# Substitutions in an antibody Fv designed against CutA

The target was the bacterial divalent-cation tolerance protein CutA.

Target sequence: MLVCLVTAPHPEDAHRIARALVEERLAACVNVVPGVRSVYRWQGAVEEAGEVLLVVKTTRDRFPALRDRIAALHPYQVPEVVSLPVEDALAAYRVWVEESVAEAEPPREA

Starting Fv, with heavy and light chains each numbered sequentially: VH: QVQLVQSGAEVKKPGASVKVSCKASGYTFTSADVHWVRQAPGQGLEWMGYINPKNGETKYNEKFRGKATMTSDTSASTAYMELSSLRSDDTAVYYCARLGFRQGGLAYWGQGTTVTVSS VL: DIVMTQSPSTLSASVGDRVTITCKASQDIEEYLAWYQQKPGKAPKLLISDADILQSGVPSRFSGSGSGTEFTLTISSLQPDDFATYFCQQYYSYPFTFGQGTKLEIK

Folding the sequences together gives this model.
């Protein structure tokens, strides 16, 4: 199980990305956290930005697809997409996460 | 360093169409959305939508859905906006623009393309 | 659509004056507001993002403040280069929308 941190420039894109990840079964859940102030160095200067943080819950198996999908949807030149391993979790929650990113039921036989 | 260079002014009759180009340089074209903004003579600015050059996905302001069609050519590092069924109230300056590095504001702008629709 | 209303529509001021331009949103947009400067025949120039973050290369006499529904752009000591039209813009939700503009003229 992984927790991924992703930032977005404003709530609309944060919600758009979050919704796509859940609908496409790349994430079980995405928390959308407003009010983030980011400080970073870019082209020799320290800059600031107001951002929205996405806290993404998924699995190790889904992460490559999740990462690539975020990069495709993201408005930034270099989007922040960082994964953290989950050391421990409520067992029922872990199962729910795994089930939520599992492939859809097989299509009915033709 | 980042530059957006647009095609030249256009004069069209009502009912025609026009395709405005926006050639990008100084960054990887597919890495950032291209936004389109219009400004009618003596008027304010209107956001028209954006295109994601990586995959061709678009978001339109509903006011311009069916009027504007946004495309891109990654081999030419160029975004396009086509306006169809032109009317006199489509007369405006049309800008392409993109966000700053990690910002929600439009930090980079093309020089604008004047489209004039007159009978 | 979120309506952005600027006041005043026109402002006459002298070099050295402190000027304030107001932008009001029709709903809570938190801090997701930008300010632009536009001179005749030129594209807009981004001055401020996120209500109060000054862009690189913009003179420190420019500042922004506000959150929610009311925002201000302040020029602390007006310079000749500052006579232009100013626009606010929300990017809280699509479609992005601009204020109608404030023309700052020499008195």

All structures and binding effects were model predictions, and experiments might show otherwise.

## Light Y92F and S93G

The mutant carrying light Y92F and S93G had about the same predicted affinity as the starting design. Light F92 lay against target P11 as the tyrosine had, and light position 93 still only grazed target E12. Neither lost hydroxyl appeared important, and the starting design remained the current lead.

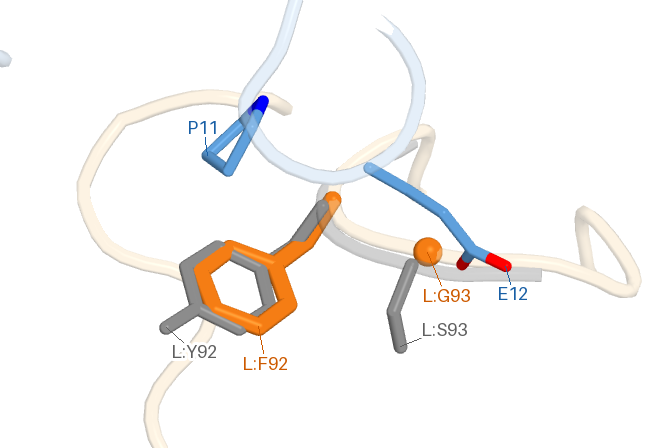
Light Y92F and S93G near target P11 and E12, with old side chains in gray, new ones in orange and target residues in blue. Only one of the repeated predictions is pictured each time, with dashes for its possible hydrogen bonds; the discussion ignores those that don't recur across predictions.

## Heavy F101V and R102K, light Y94L

Heavy F101V and R102K with light Y94L gave a large predicted regression from the current lead. In the lead, heavy F101 rested on target Y40, W42 and V78, and light Y94 hydrogen-bonded to target E12 and D13. Heavy R102 formed salt bridges with target E51 and E80, hydrogen-bonded to T7 and lay against Y40 and Y76. Lysine would keep the charge without arginine's flat, branched hydrogen-bonding group, but the mutant could not be placed reliably, leaving the cause unresolved.

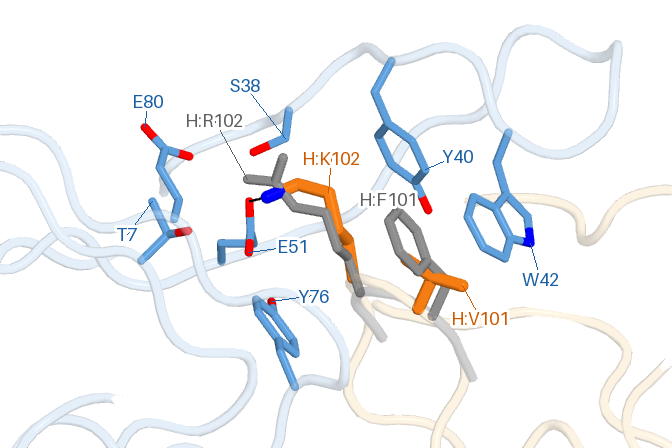
Heavy R102K and F101V with target Y40, W42, E51 and E80.

## Heavy R102H, light Y92W

For the mutant with heavy R102H and light Y92W, predicted affinity declined. No dependable binding geometry emerged. Histidine, short and mostly neutral, probably could not bridge target E51 and E80, and the fit of light W92 against target P11 remained unknown.

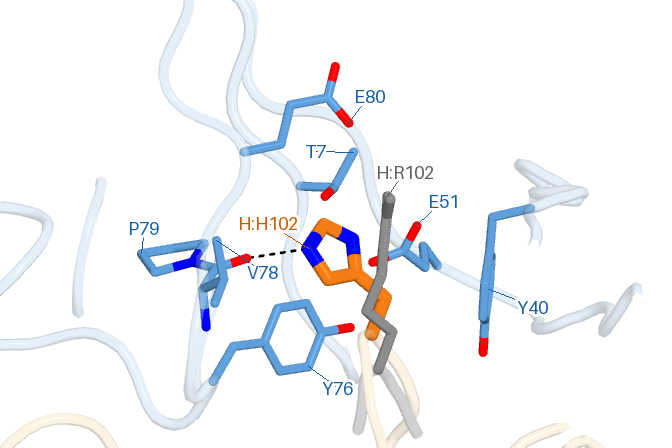
Heavy R102H with target T7, Y76, E51 and E80.

## Heavy R102N, light Y32T and F96Y

After heavy R102N and light Y32T and F96Y, the binder showed a large loss in computed affinity. In the lead, light Y32 covered target H10 and P11, and light F96 also met H10. The mutant's placement was uncertain, but losing both the arginine's charge and the ring of light Y32 plausibly weakened separate parts of the interface.

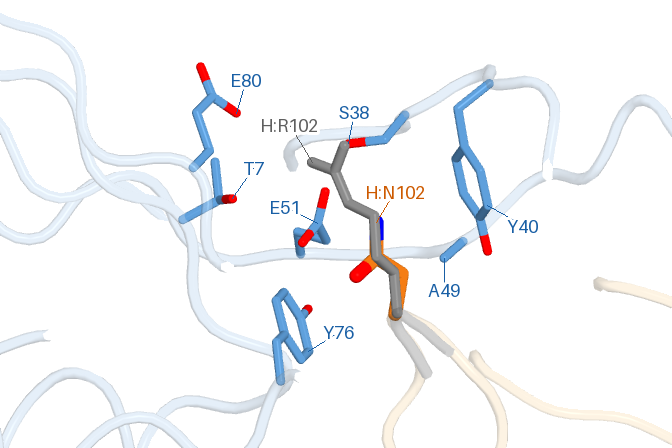
Heavy R102N with target T7, Y40, E51 and E80.

## Heavy D33Y, light Y32W

The mutant with heavy D33Y and light Y32W was predicted to bind better than the current lead. Heavy D33 had only brushed target P75, whereas the tyrosine lay against H74 and P75 and hydrogen-bonded to R16 and the L73 backbone. Light W32 kept the contacts with target H10 and P11 and extended to G50, E51 and V52. Heavy L99 also gained contact with target P9.

The larger aromatics seemed to fill unused space, although their contributions could not be separated. Both were carried forward.

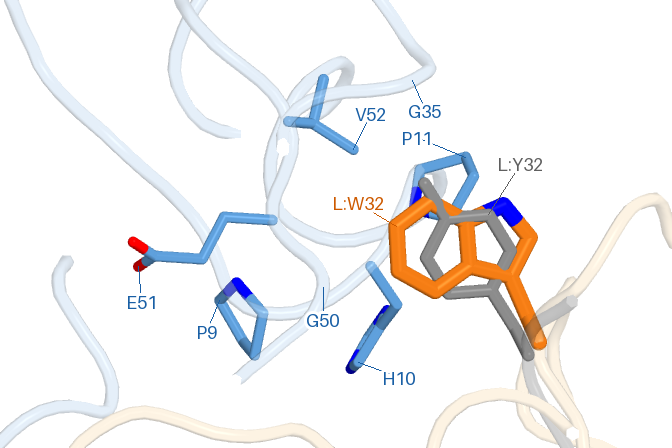
Light Y32W with target H10, P11, G50, E51 and V52.

## Heavy R102H, light Y94N

With heavy R102H and light Y94N engineered in, the binder was a far looser partner in the model. No reliable complex was obtained. Heavy R102H had already appeared in a weaker mutant, and shortening light Y94 may additionally have disturbed the hydrogen bonds to target E12 and D13.

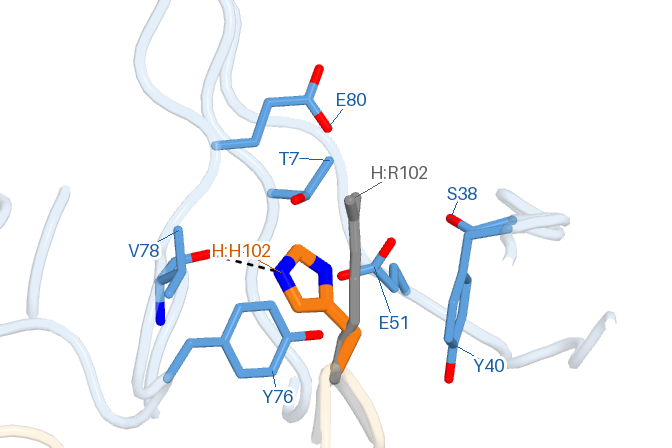
Heavy R102H with target Y40, E51, Y76 and E80.

## Heavy F101T, light D50W

Heavy F101T with light D50W led to approximate parity in predicted affinity. Heavy T101 gave up the ring's contact with target Y40 but still touched W42 and V78, adding a hydrogen bond to W42 and backbone bonds to Q77 and V78. Light W50 exchanged a hydrogen bond to the target G50 backbone for broader packing across G35, R37 and G50.

Elsewhere, heavy Q103 reached target A49 and light Y94 bonded to target H10, while heavy R102 lost its bond to target T7. Gains and losses apparently balanced, and neither substitution was kept.

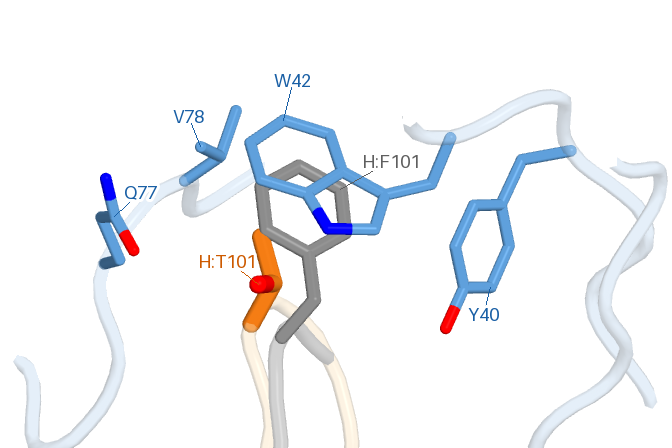
Heavy F101T with target Y40, W42, Q77 and V78.

## Heavy R98S and R102F

Heavy R98S and R102F produced a predicted regression from the current lead. Heavy S98 lost only a marginal contact with target Q77. Heavy F102 preserved the packing against target Y40 and Y76 but made neither the salt bridges nor the hydrogen bond to T7. This suggested that packing alone could not replace the arginine, although an effect of heavy R98S on loop shape was not excluded.

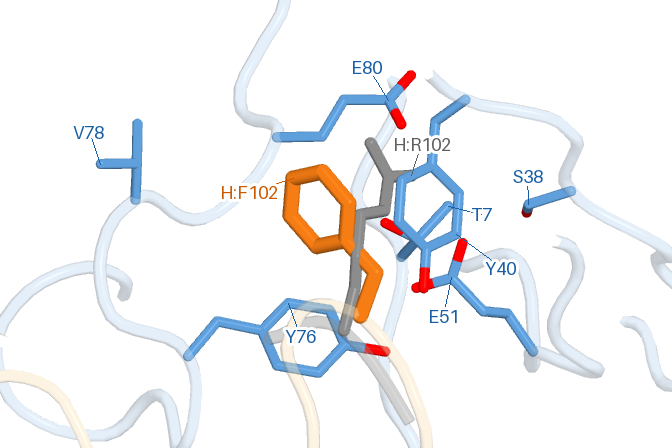
Heavy R102F with target Y40, Y76, E51 and E80.

## Heavy S31T and E57I

For the mutant with heavy S31T and E57I, computed affinity held roughly steady. Heavy T31 met target Q77 as the serine had, and heavy I57 lost the glutamate's glancing contacts with target R16 and L73. The interface changed little, and the lead was retained.

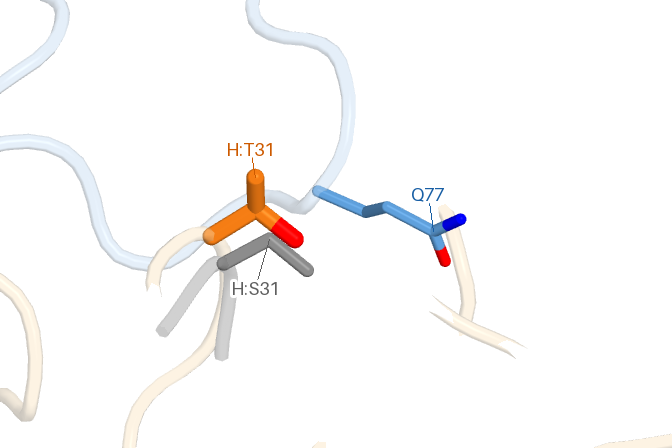
Heavy S31T beside target Q77.

## Heavy S31R, light D50I

After heavy S31R and light D50I, the binder showed a gain in predicted affinity. Heavy R31 stayed against target Q77 and added a hydrogen bond between their backbones. Light I50 still touched target G50, without the aspartate's hydrogen bond, and light Y94 gained a bond to target H10.

The new bonds may have helped, as may avoiding the cost of burying a carboxylate near target E48 and E51. Neither substitution was tested alone, and both entered the current lead.

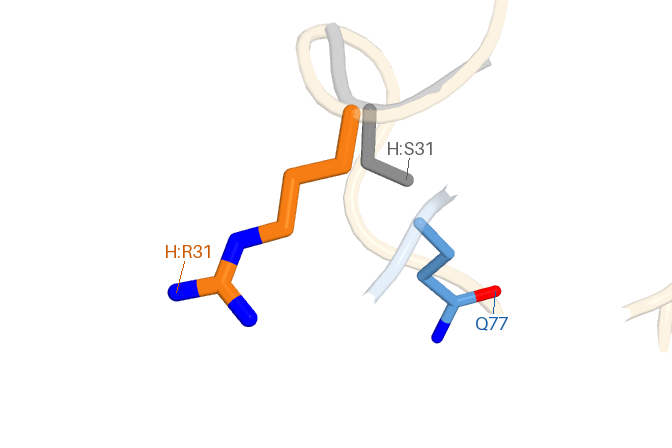
Heavy S31R beside target Q77.

## Heavy F29D, A32S and G100Y

The mutant with heavy F29D, A32S and G100Y was compared with the current lead, and its modelled binding was judged far better. Heavy F29 and G100 had made no stable target contact, and heavy A32 had only skimmed target P75. Now heavy D29 touched target Q77, heavy S32 met target Y76, and heavy Y100 lay against target W42 and E47, hydrogen-bonding to the latter.

Backbone-mediated hydrogen bonds also appeared from heavy T30, Y33 and K54 to target Q77, P75 and H74, respectively. Heavy R31 lost its backbone pairing with target Q77, and heavy F101 left target V78. The added ring and a closer fit of CDR-H1 plausibly outweighed these losses, and all three substitutions were carried forward.

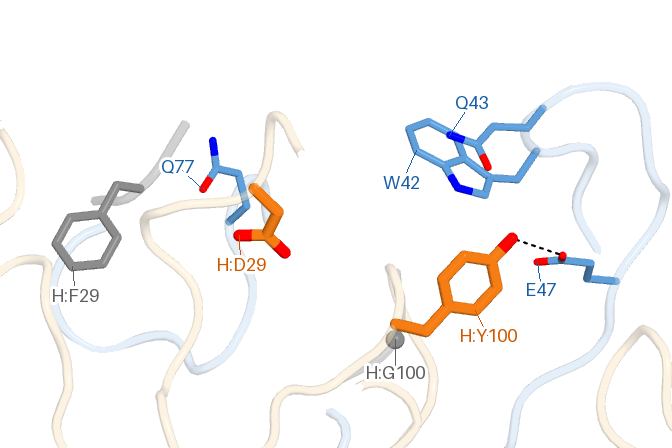
Heavy G100Y and F29D with target W42, Q43, E47 and Q77.

## Heavy Y50D and R102L, light F96N

Introducing heavy Y50D and R102L with light F96N made the binder a far looser predicted partner. In the lead, heavy Y50 lay just within reach of target D13 and R16. The mutant yielded no trustworthy geometry, but leucine could not form the salt bridges of heavy R102, and asparagine lacked the ring that light F96 set against target H10.

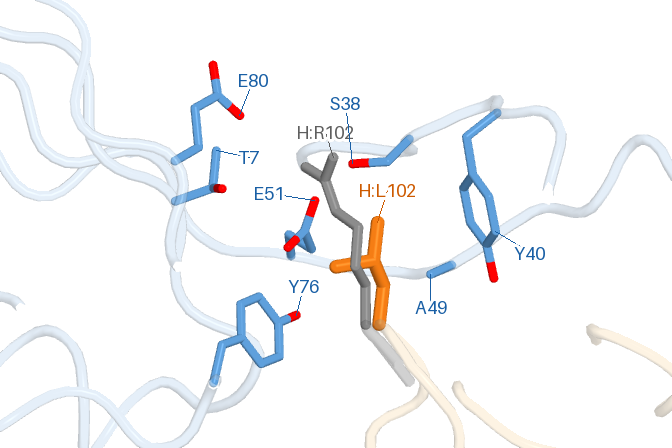
Heavy R102L with target Y40, E51, Y76 and E80.

## Heavy D29F and L99A, light I50D

Heavy D29F and L99A with light I50D led to a large loss in predicted affinity. Heavy A99 lost the leucine's packing against target P9, H10 and Y76. Restored heavy F29 no longer met target Q77, and heavy T30, S32 and Y33 lost contacts along target P75 to Q77.

Light D50 hydrogen-bonded to target R37 and G50, and heavy R31, Y50 and E57 gained polar contacts with target Q77, R16 and R69, respectively. These apparently did not offset the lost packing and altered CDR-H1 fit.

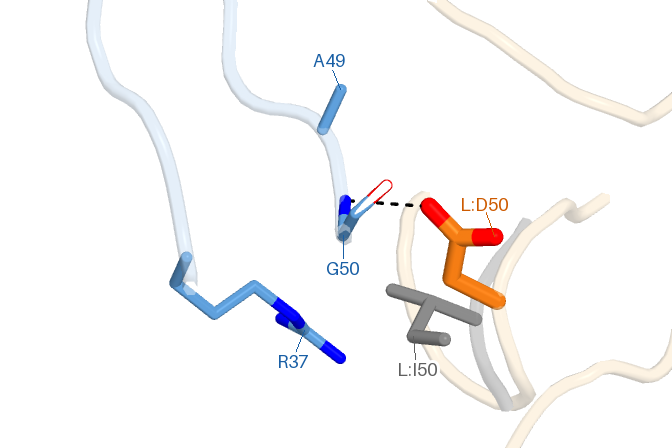
Light I50D with target R37, A49 and G50.

## Heavy N52G and E57D, light Y94D

Heavy N52G and E57D with light Y94D gave a large computed regression from the current lead. The complex was too uncertain for its contacts to explain this. Glycine removed the heavy N52 side chain, which had bonded to the target A72 backbone, and light D94 may have been repelled by target E12 and D13. Heavy E57 had made only marginal contact.

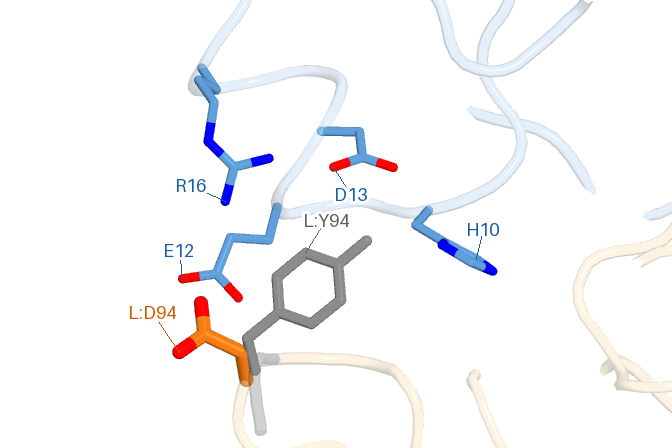
Light Y94D with target H10, E12, D13 and R16.

## Heavy R102S, light I50W and F96N

For the mutant with heavy R102S and light I50W and F96N, predicted affinity declined sharply. Heavy S102 retained contact with target Y40 and a backbone bond to Y76 but lost T7, E51 and E80. Light N96 scarcely reached target H10, and heavy D29, L99 and Q103 lost interactions with target Q77, Y76 and Y40, respectively.

Light W50 covered target G35, R37 and G50, as in an earlier neutral mutant, so the other two substitutions seemed the likelier causes.

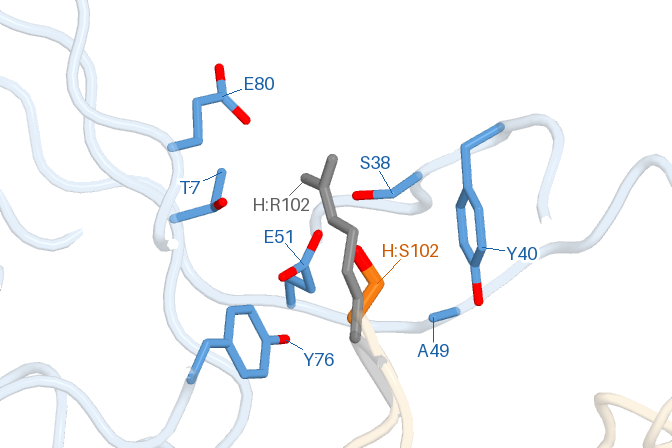
Heavy R102S with target T7, Y40, E51, Y76 and E80.

## Heavy F29D, S31R, A32S, D33Y and G100Y, light Y32W and D50I

The best design overall combined these substitutions. It had a confidently modelled interface and was predicted to bind far better than the starting Fv.

Final sequence: VH: QVQLVQSGAEVKKPGASVKVSCKASGYTDTRSYVHWVRQAPGQGLEWMGYINPKNGETKYNEKFRGKATMTSDTSASTAYMELSSLRSDDTAVYYCARLYFRQGGLAYWGQGTTVTVSS VL: DIVMTQSPSTLSASVGDRVTITCKASQDIEEWLAWYQQKPGKAPKLLISIADILQSGVPSRFSGSGSGTEFTLTISSLQPDDFATYFCQQYYSYPFTFGQGTKLEIK

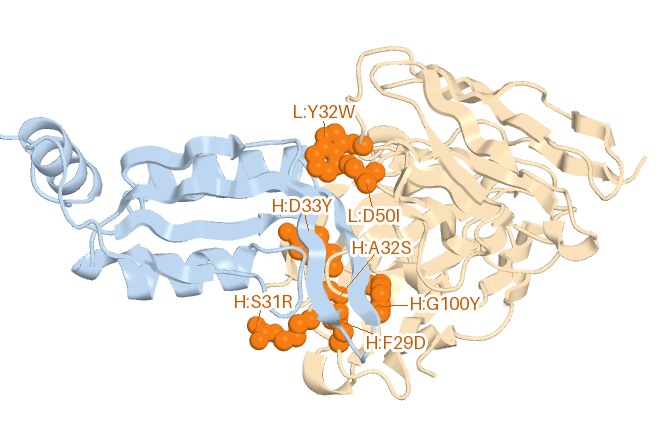
The whole final complex, with the target in pale blue, the binder in pale orange and side chains differing from the start as orange spheres.

## What the predictions favored

The predictions favored arginine at heavy 102, pairing with target E51 and E80 while lying against Y40 and Y76. Every mutant that replaced it fared worse, although each also carried other substitutions. Around target P9 to D13, they favored hydrophobic and aromatic cover from heavy L99 and light W32, Y94 and F96.

Predicted gains came with grouped substitutions that widened the interface. These included tyrosines able to both pack and hydrogen-bond at heavy 33 and 100, isoleucine at light 50, and polar heavy D29, R31 and S32 along target Y76 and Q77. Heavy 57 and light 92 and 93 tolerated some change, as did heavy 101 when new hydrogen bonds formed.

Besides replacing heavy R102, the changes to avoid, all inferred from combined substitutions, were truncating heavy L99 or N52, removing the rings of light Y94 or F96, and placing an acidic side chain beside target E12 and D13.